# Changes to a minibinder against the DNA polymerase III chi subunit

The target is the DNA polymerase III chi subunit from Sinobacterium.

Target sequence: MPKALFYLMASTDDLQRLKYACTLAEKSYRKDKSVFIHTSTEAESREIDKLLWTVRDNSFIPHQLDPATAAEANSPIIISHREIKGCNCQVLINLSTPLNSHDNIEWILEVVHQRDDIKQLSRSNWRHYQQQGIALSSKHC

Starting binder: SLKIFERKLKILEEYLEELKKMSDEEAIEYLKKAEAEEPEYEIYGFARIPETEEGIVKYIEEKMERLRELIEEEKSQ

Folding the sequences together gives this model.
């Protein structure tokens, strides 16, 4: 059963929220964890992909945008707005509604800023995890 | 970002030039050695490296295509 950690940002800036998700993905990757970044839209996925190309000026961070199937998901960081059935990940970075069907999840990381729509999404997701008996925590970032 | 994308595209182009001269076994070993010795060449990370030179080349070409798209987007600003 995974644990959920909600990162509470003081900002209302969507770009800062996406950049923080990329920071979490890199940190998880550097700890040898497989990562799935679950976005709300295809456009958001493309923005995360673009941001990951620039997180480190002098190196690549291996990542893959929206593979069609789990068999094609070959990178340690996968980005998609879709559920990819059978895709394994140890860390789920969630920017959308809950994704409950991926196997082997150890951590669900939620990134929340102060705009009302994101706060409402966060409250709904928290309630969902609580009803499933998932251990919940939060921290300011 | 344009300078970062252009530099990374150049790195991938150099990889591709070398890989096209190799057998399947040579290409796999080349990437494993490069990733083990140089963090800047973490193109696959711990993901499964394709079993053939053709598969490796295709993966790198897909990454180059994405970088070319990003470069064009930056130039359109």

All structures and effects on binding described here are computed predictions, not measurements.

## K8R

Binder K8, in helix 1, hydrogen-bonds to the backbone of target W53, R56 and S59 and lies against W53 and F60. With arginine, the mutant ranks lower than its parent, the starting design. It cannot be placed reliably on the target; perhaps the broader guanidinium fits this backbone site less easily.

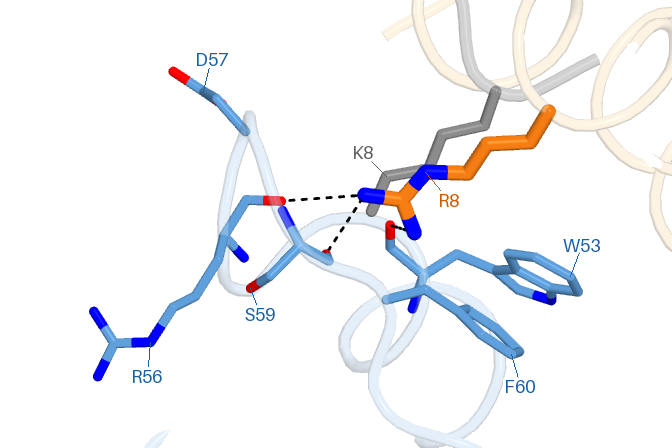
K8R near target W53, R56, S59 and F60, with the old side chain gray, the new one orange and target residues blue. These views use one predicted model apiece and draw its polar contacts as dashes; the description keeps to bonds found in a majority of the models.

## I43N

I43, in binder helix 3, rests against target F60. Asparagine is predicted to weaken binding greatly. The binding mode becomes uncertain, plausibly because a polar amide is a poor partner for the phenyl ring.

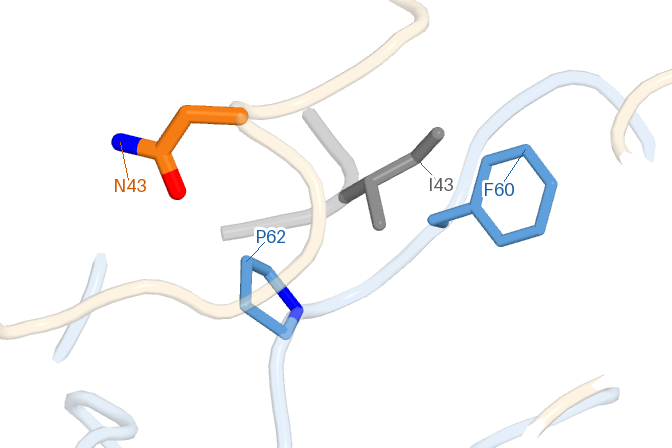
I43N laid onto the parent's pose, with target F60 and P62.

## R66Y

In binder helix 4, R66 forms a salt bridge with target D49, close to the like charge of target R46. The tyrosine mutant ranks far lower. No dependable complex emerges, and losing the salt bridge may outweigh any relief from repulsion.

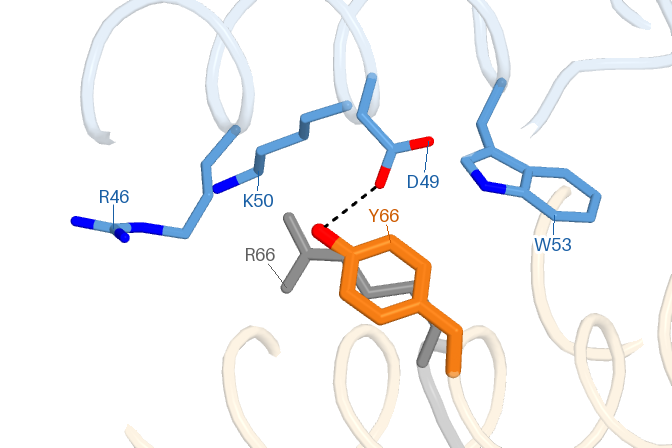
R66Y with target R46, D49, K50 and W53.

## I4A

I4, in binder helix 1, touches target T54 and D57. Shortening it to alanine brings a predicted loss. A4 seems too small to reach the target, and binder I43 also loses contact with target F60.

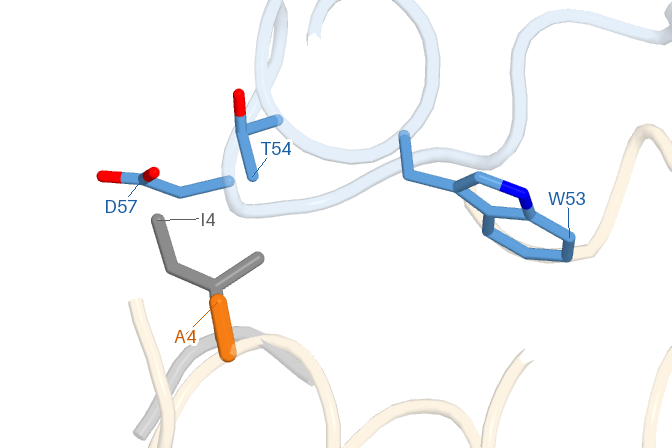
I4A with target W53, T54 and D57.

## Y41R and E42L

Both changes fall in a binder loop. Y41 has no lasting target contact, while E42 hydrogen-bonds to target Y29 and pairs with target R30. The mutant is predicted to bind more tightly and becomes the parent.

R41 makes a backbone-to-backbone hydrogen bond with target F60, and L42 meets target Y29, I61 and P62. Binder E40 takes over the R30 salt bridge and gains a backbone hydrogen bond to target S59, although binder F46 and Y59 lose contacts. A better-seated loop may explain the gain, but neither change can be credited alone.

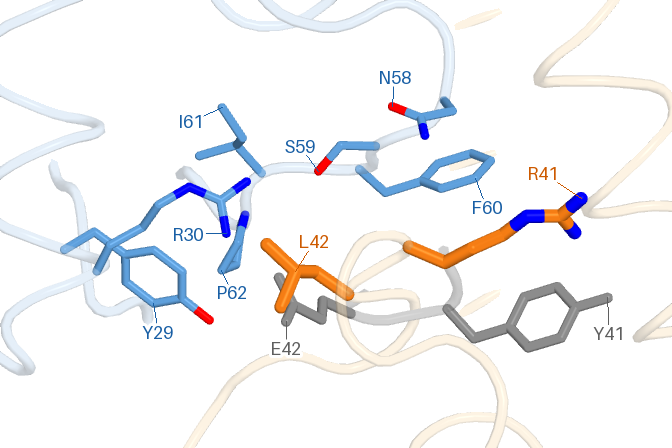
Y41R and E42L with target Y29, R30, F60, I61 and P62.

## K8R in the new parent

Binder K8 still bonds to the backbone of target W53, R56 and S59. This time arginine leaves the ranking about level. R8 keeps the R56 and S59 bonds; binder I11 and L12 leave target F60, while binder A47 and R48 gain contacts that may compensate. The parent keeps lysine.

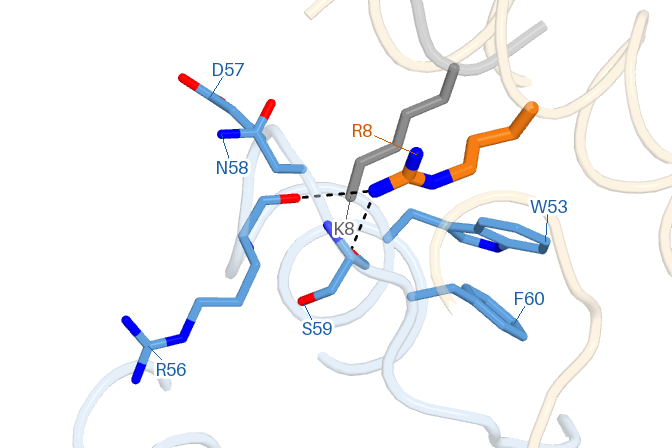
K8R with target W53 and R56 through F60.

## L12K and R66V

Binder L12, in helix 1, touches target F60, and binder R66 pairs with target D49 and leans on W53. The double mutant is expected to be a much weaker binder. Its placement is unreliable. Losing both a hydrophobic contact and a salt bridge is a likely cause, with each share unknown.

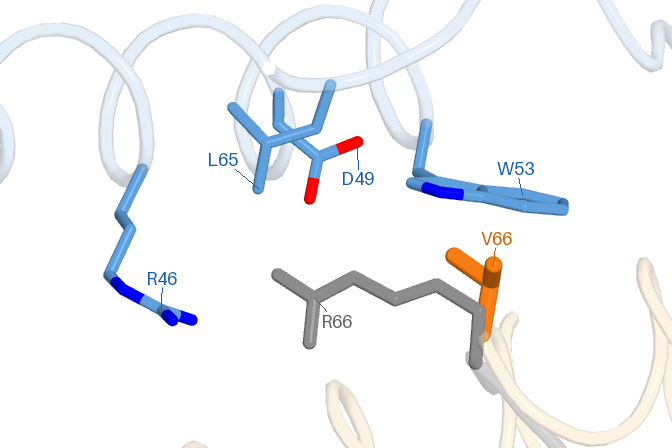
R66V laid onto the parent's pose, with target R46, D49, W53 and L65.

## E40D

Binder loop residue E40 pairs with target R30 and makes a backbone hydrogen bond to target S59. Aspartate makes little predicted difference and is not kept. The shorter acid retains the salt bridge, which may suffice even though binder R41 loses its bond to target F60.

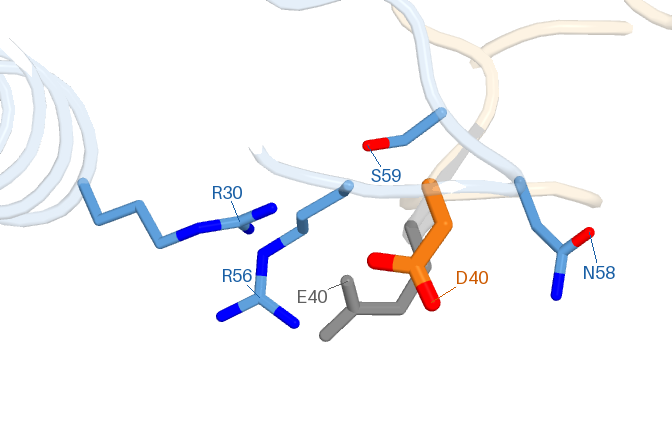
E40D with target R30, R56, N58 and S59.

## R41S

Binder R41 bonds to target F60, backbone to backbone. The serine mutant ranks about the same, so arginine stays. S41 only grazes F60, while binder A47 and R48 gain contacts, suggesting that the arginine side chain is dispensable.

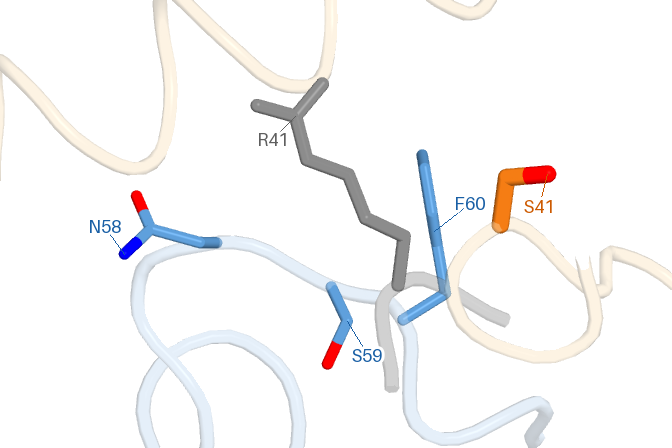
R41S with target N58, S59 and F60.

## L12K and E40K

Binder L12 contacts target F60, and binder E40 engages target R30 and S59. Together the lysines are predicted to weaken binding. K12 moves against target W53, K40 has no stable partner, and binder K8, I11 and I43 all leave F60. Disrupted packing, the charge reversal near R30, or both could be responsible.

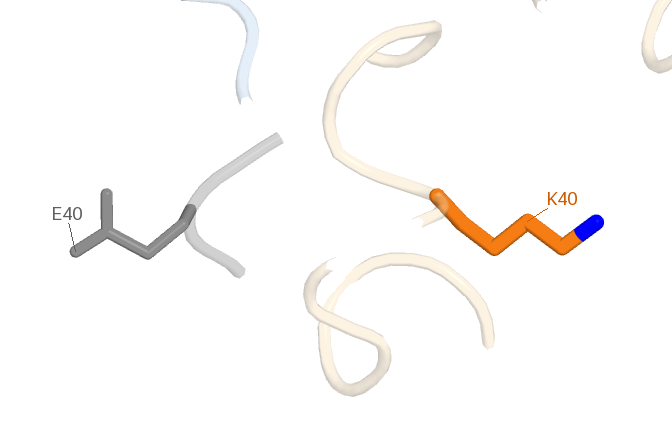
E40K with the parent laid onto the new pose and no target residue close enough to draw.

## E62R

E62, in binder helix 4, makes no persistent contact with the target. The arginine mutant ranks higher and becomes the parent. R62 has no steady partner either, but binder F46 gains target F60 and binder I49 gains target N74, while binder E40 loses its salt bridge. The effect appears indirect, perhaps through overall charge or helix positioning.

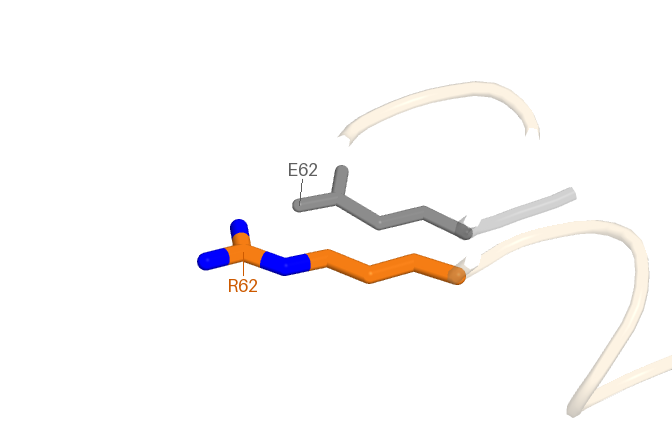
E62R, with no target residue near enough to draw.

## L12S

Binder L12 lies against target F60. Serine here gives a large predicted loss. S12 falls out of contact, binder R41 loses F60, and binder L42 loses target Y29. Along with the L12K mutants, this suggests that the position needs a sizeable nonpolar side chain.

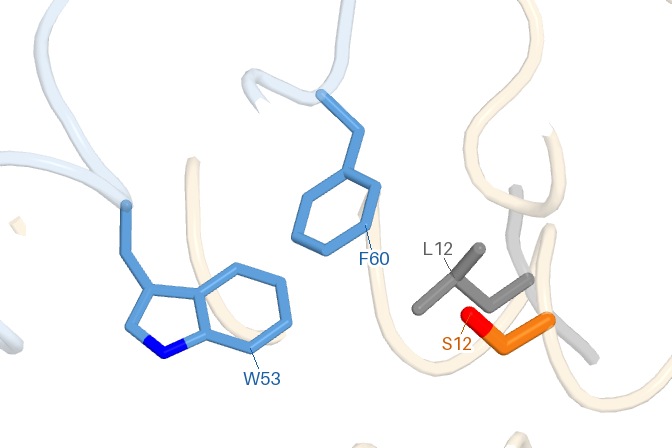
L12S with target W53 and F60.

## F46L

F46, in binder helix 3, now touches target W53 and F60. The leucine mutant is predicted to bind more weakly. L46 merely brushes target Y29, D32 and P76, and binder I49 loses target N74. Leucine probably lacks the reach and flat face to join the two target rings.

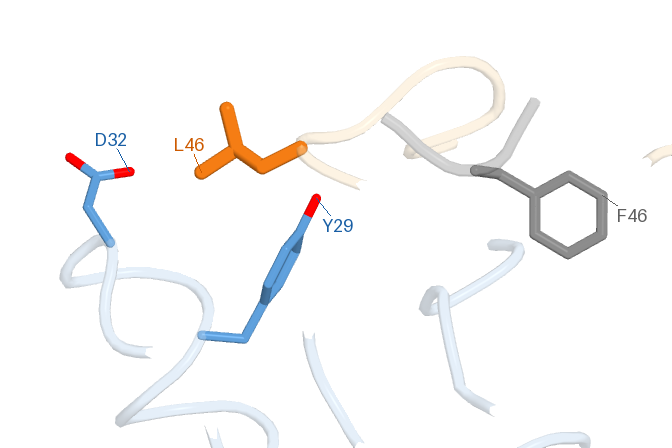
F46L with target Y29 and D32, the parent laid onto the new pose.

## P50Y

Binder P50, in helix 3, has no regular target partner. Tyrosine is predicted to strengthen binding and is carried forward. Y50 makes no lasting contact either; binder F46 adds target I61, while binder R41 and L42 lose some packing. Replacing proline may let the helix settle better, but the contacts do not establish why.

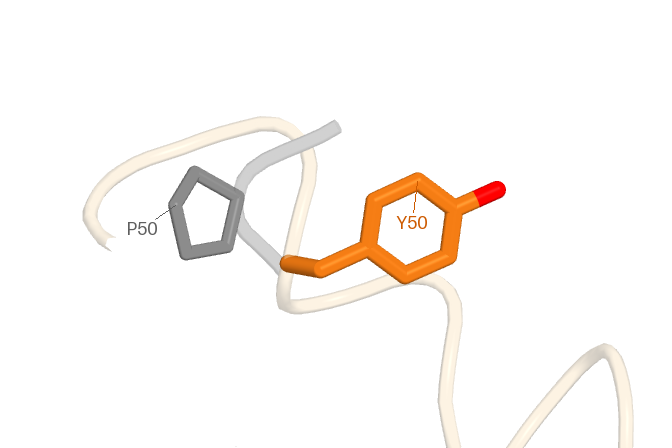
P50Y, with no target residue within drawing range.

## E40D after P50Y

Binder E40 now touches target N58 and keeps its backbone bond to target S59. Predicted binding is again about unchanged with aspartate, and glutamate stays. D40 trades the N58 contact for a salt bridge with target R30, so either acid seems to serve.

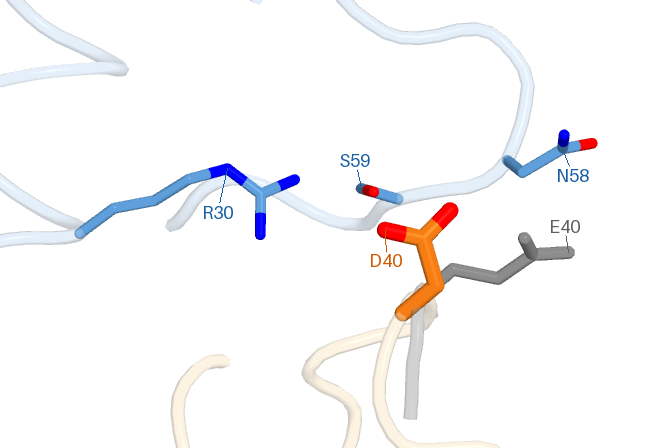
E40D with target R30, N58 and S59.

## K63I

K63, in binder helix 4, lies along target W53 and hydrogen-bonds to the backbone of target H63. Isoleucine ranks far lower. I63 still touches W53, but its side chain cannot donate the hydrogen bond, a likely reason for the drop. Binder F46 also loses target W53 and I61.

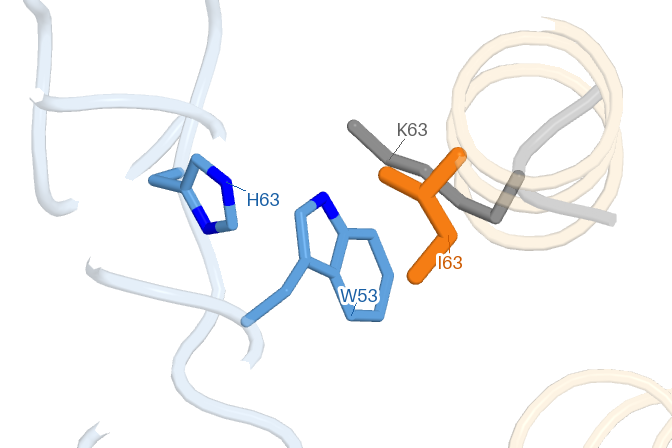
K63I with target W53 and H63.

## V57I

Binder V57, in helix 4, has no sustained target contact. With isoleucine, the design is expected to be a far weaker binder. I57 likewise has no target partner, yet binder F46 loses target W53 and I61 as binder R41 and L42 gain contacts. The extra methylene may disturb the binder's own packing, though the cause is unclear.

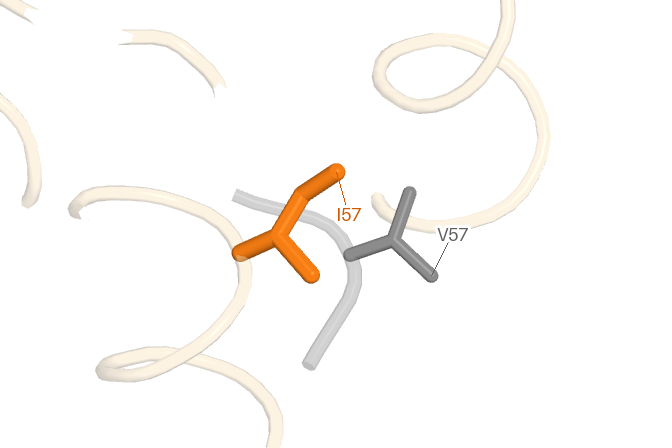
V57I, with no target residue close enough to show.

## G45R and K75A

Binder G45, in helix 3, skims target Y29 and P62, while binder K75, in helix 4, has no stable contact. The pair produces a large predicted loss. R45 rests on Y29 and forms a salt bridge with target D32, and A75 gains nothing. However, binder I43 loses target F60 and binder F46 loses target I61. Arginine may wedge helix 3 away, though K75A could contribute.

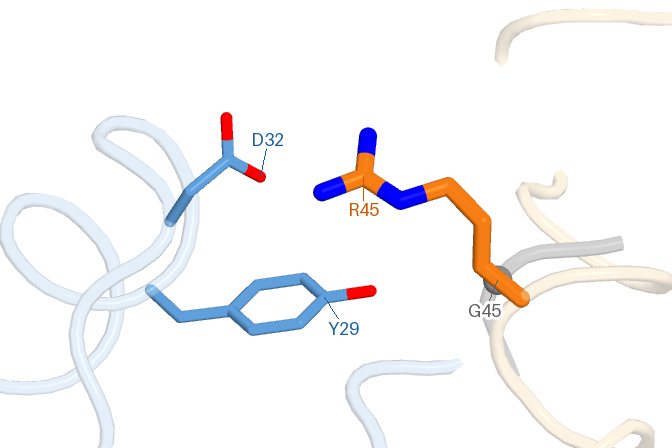
G45R with target Y29 and D32.

## The final design and what the target wants

The best design carries Y41R, E42L, P50Y and E62R. It ranks far higher than the start and has a confidently predicted interface.

Final binder: SLKIFERKLKILEEYLEELKKMSDEEAIEYLKKAEAEEPERLIYGFARIYETEEGIVKYIERKMERLRELIEEEKSQ

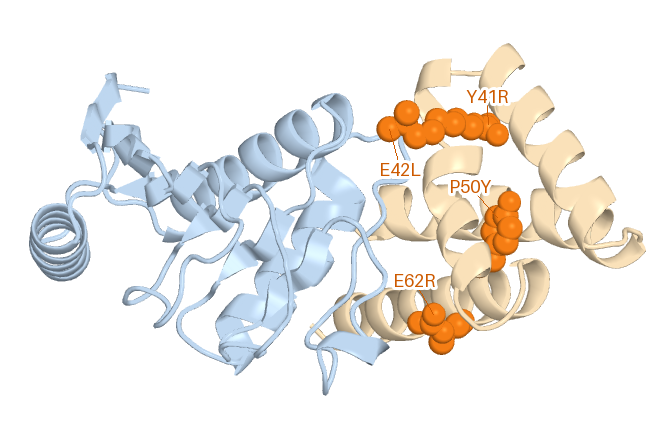
The final complex, with the target pale blue, the binder pale orange and changed side chains as orange spheres.

The predictions favor nonpolar cover for target W53 and F60. Binder I11, L12 and I43 surround F60, binder F5, L67 and L70 meet W53, and an aromatic at binder position 46 spans both. Nearby, binder I4 supplies the bulk to reach target T54 and D57.

Around this patch, they favor basic side chains with specific partners: binder K8 and K63 for target backbone groups, and binder R66 for target D49. The binder loop is more tolerant, accepting either acid at 40 and arginine or serine at 41 alongside L42. Binder Y50 and R62 are favored without lasting target contacts.

Changes to avoid in the binder are smaller or polar replacements at 4, 12, 43 and 46, loss of the basic side chain at 63 or 66, isoleucine at 57 and possibly bulk at 45. A new salt bridge at the edge does not appear to repay disturbed packing at the center.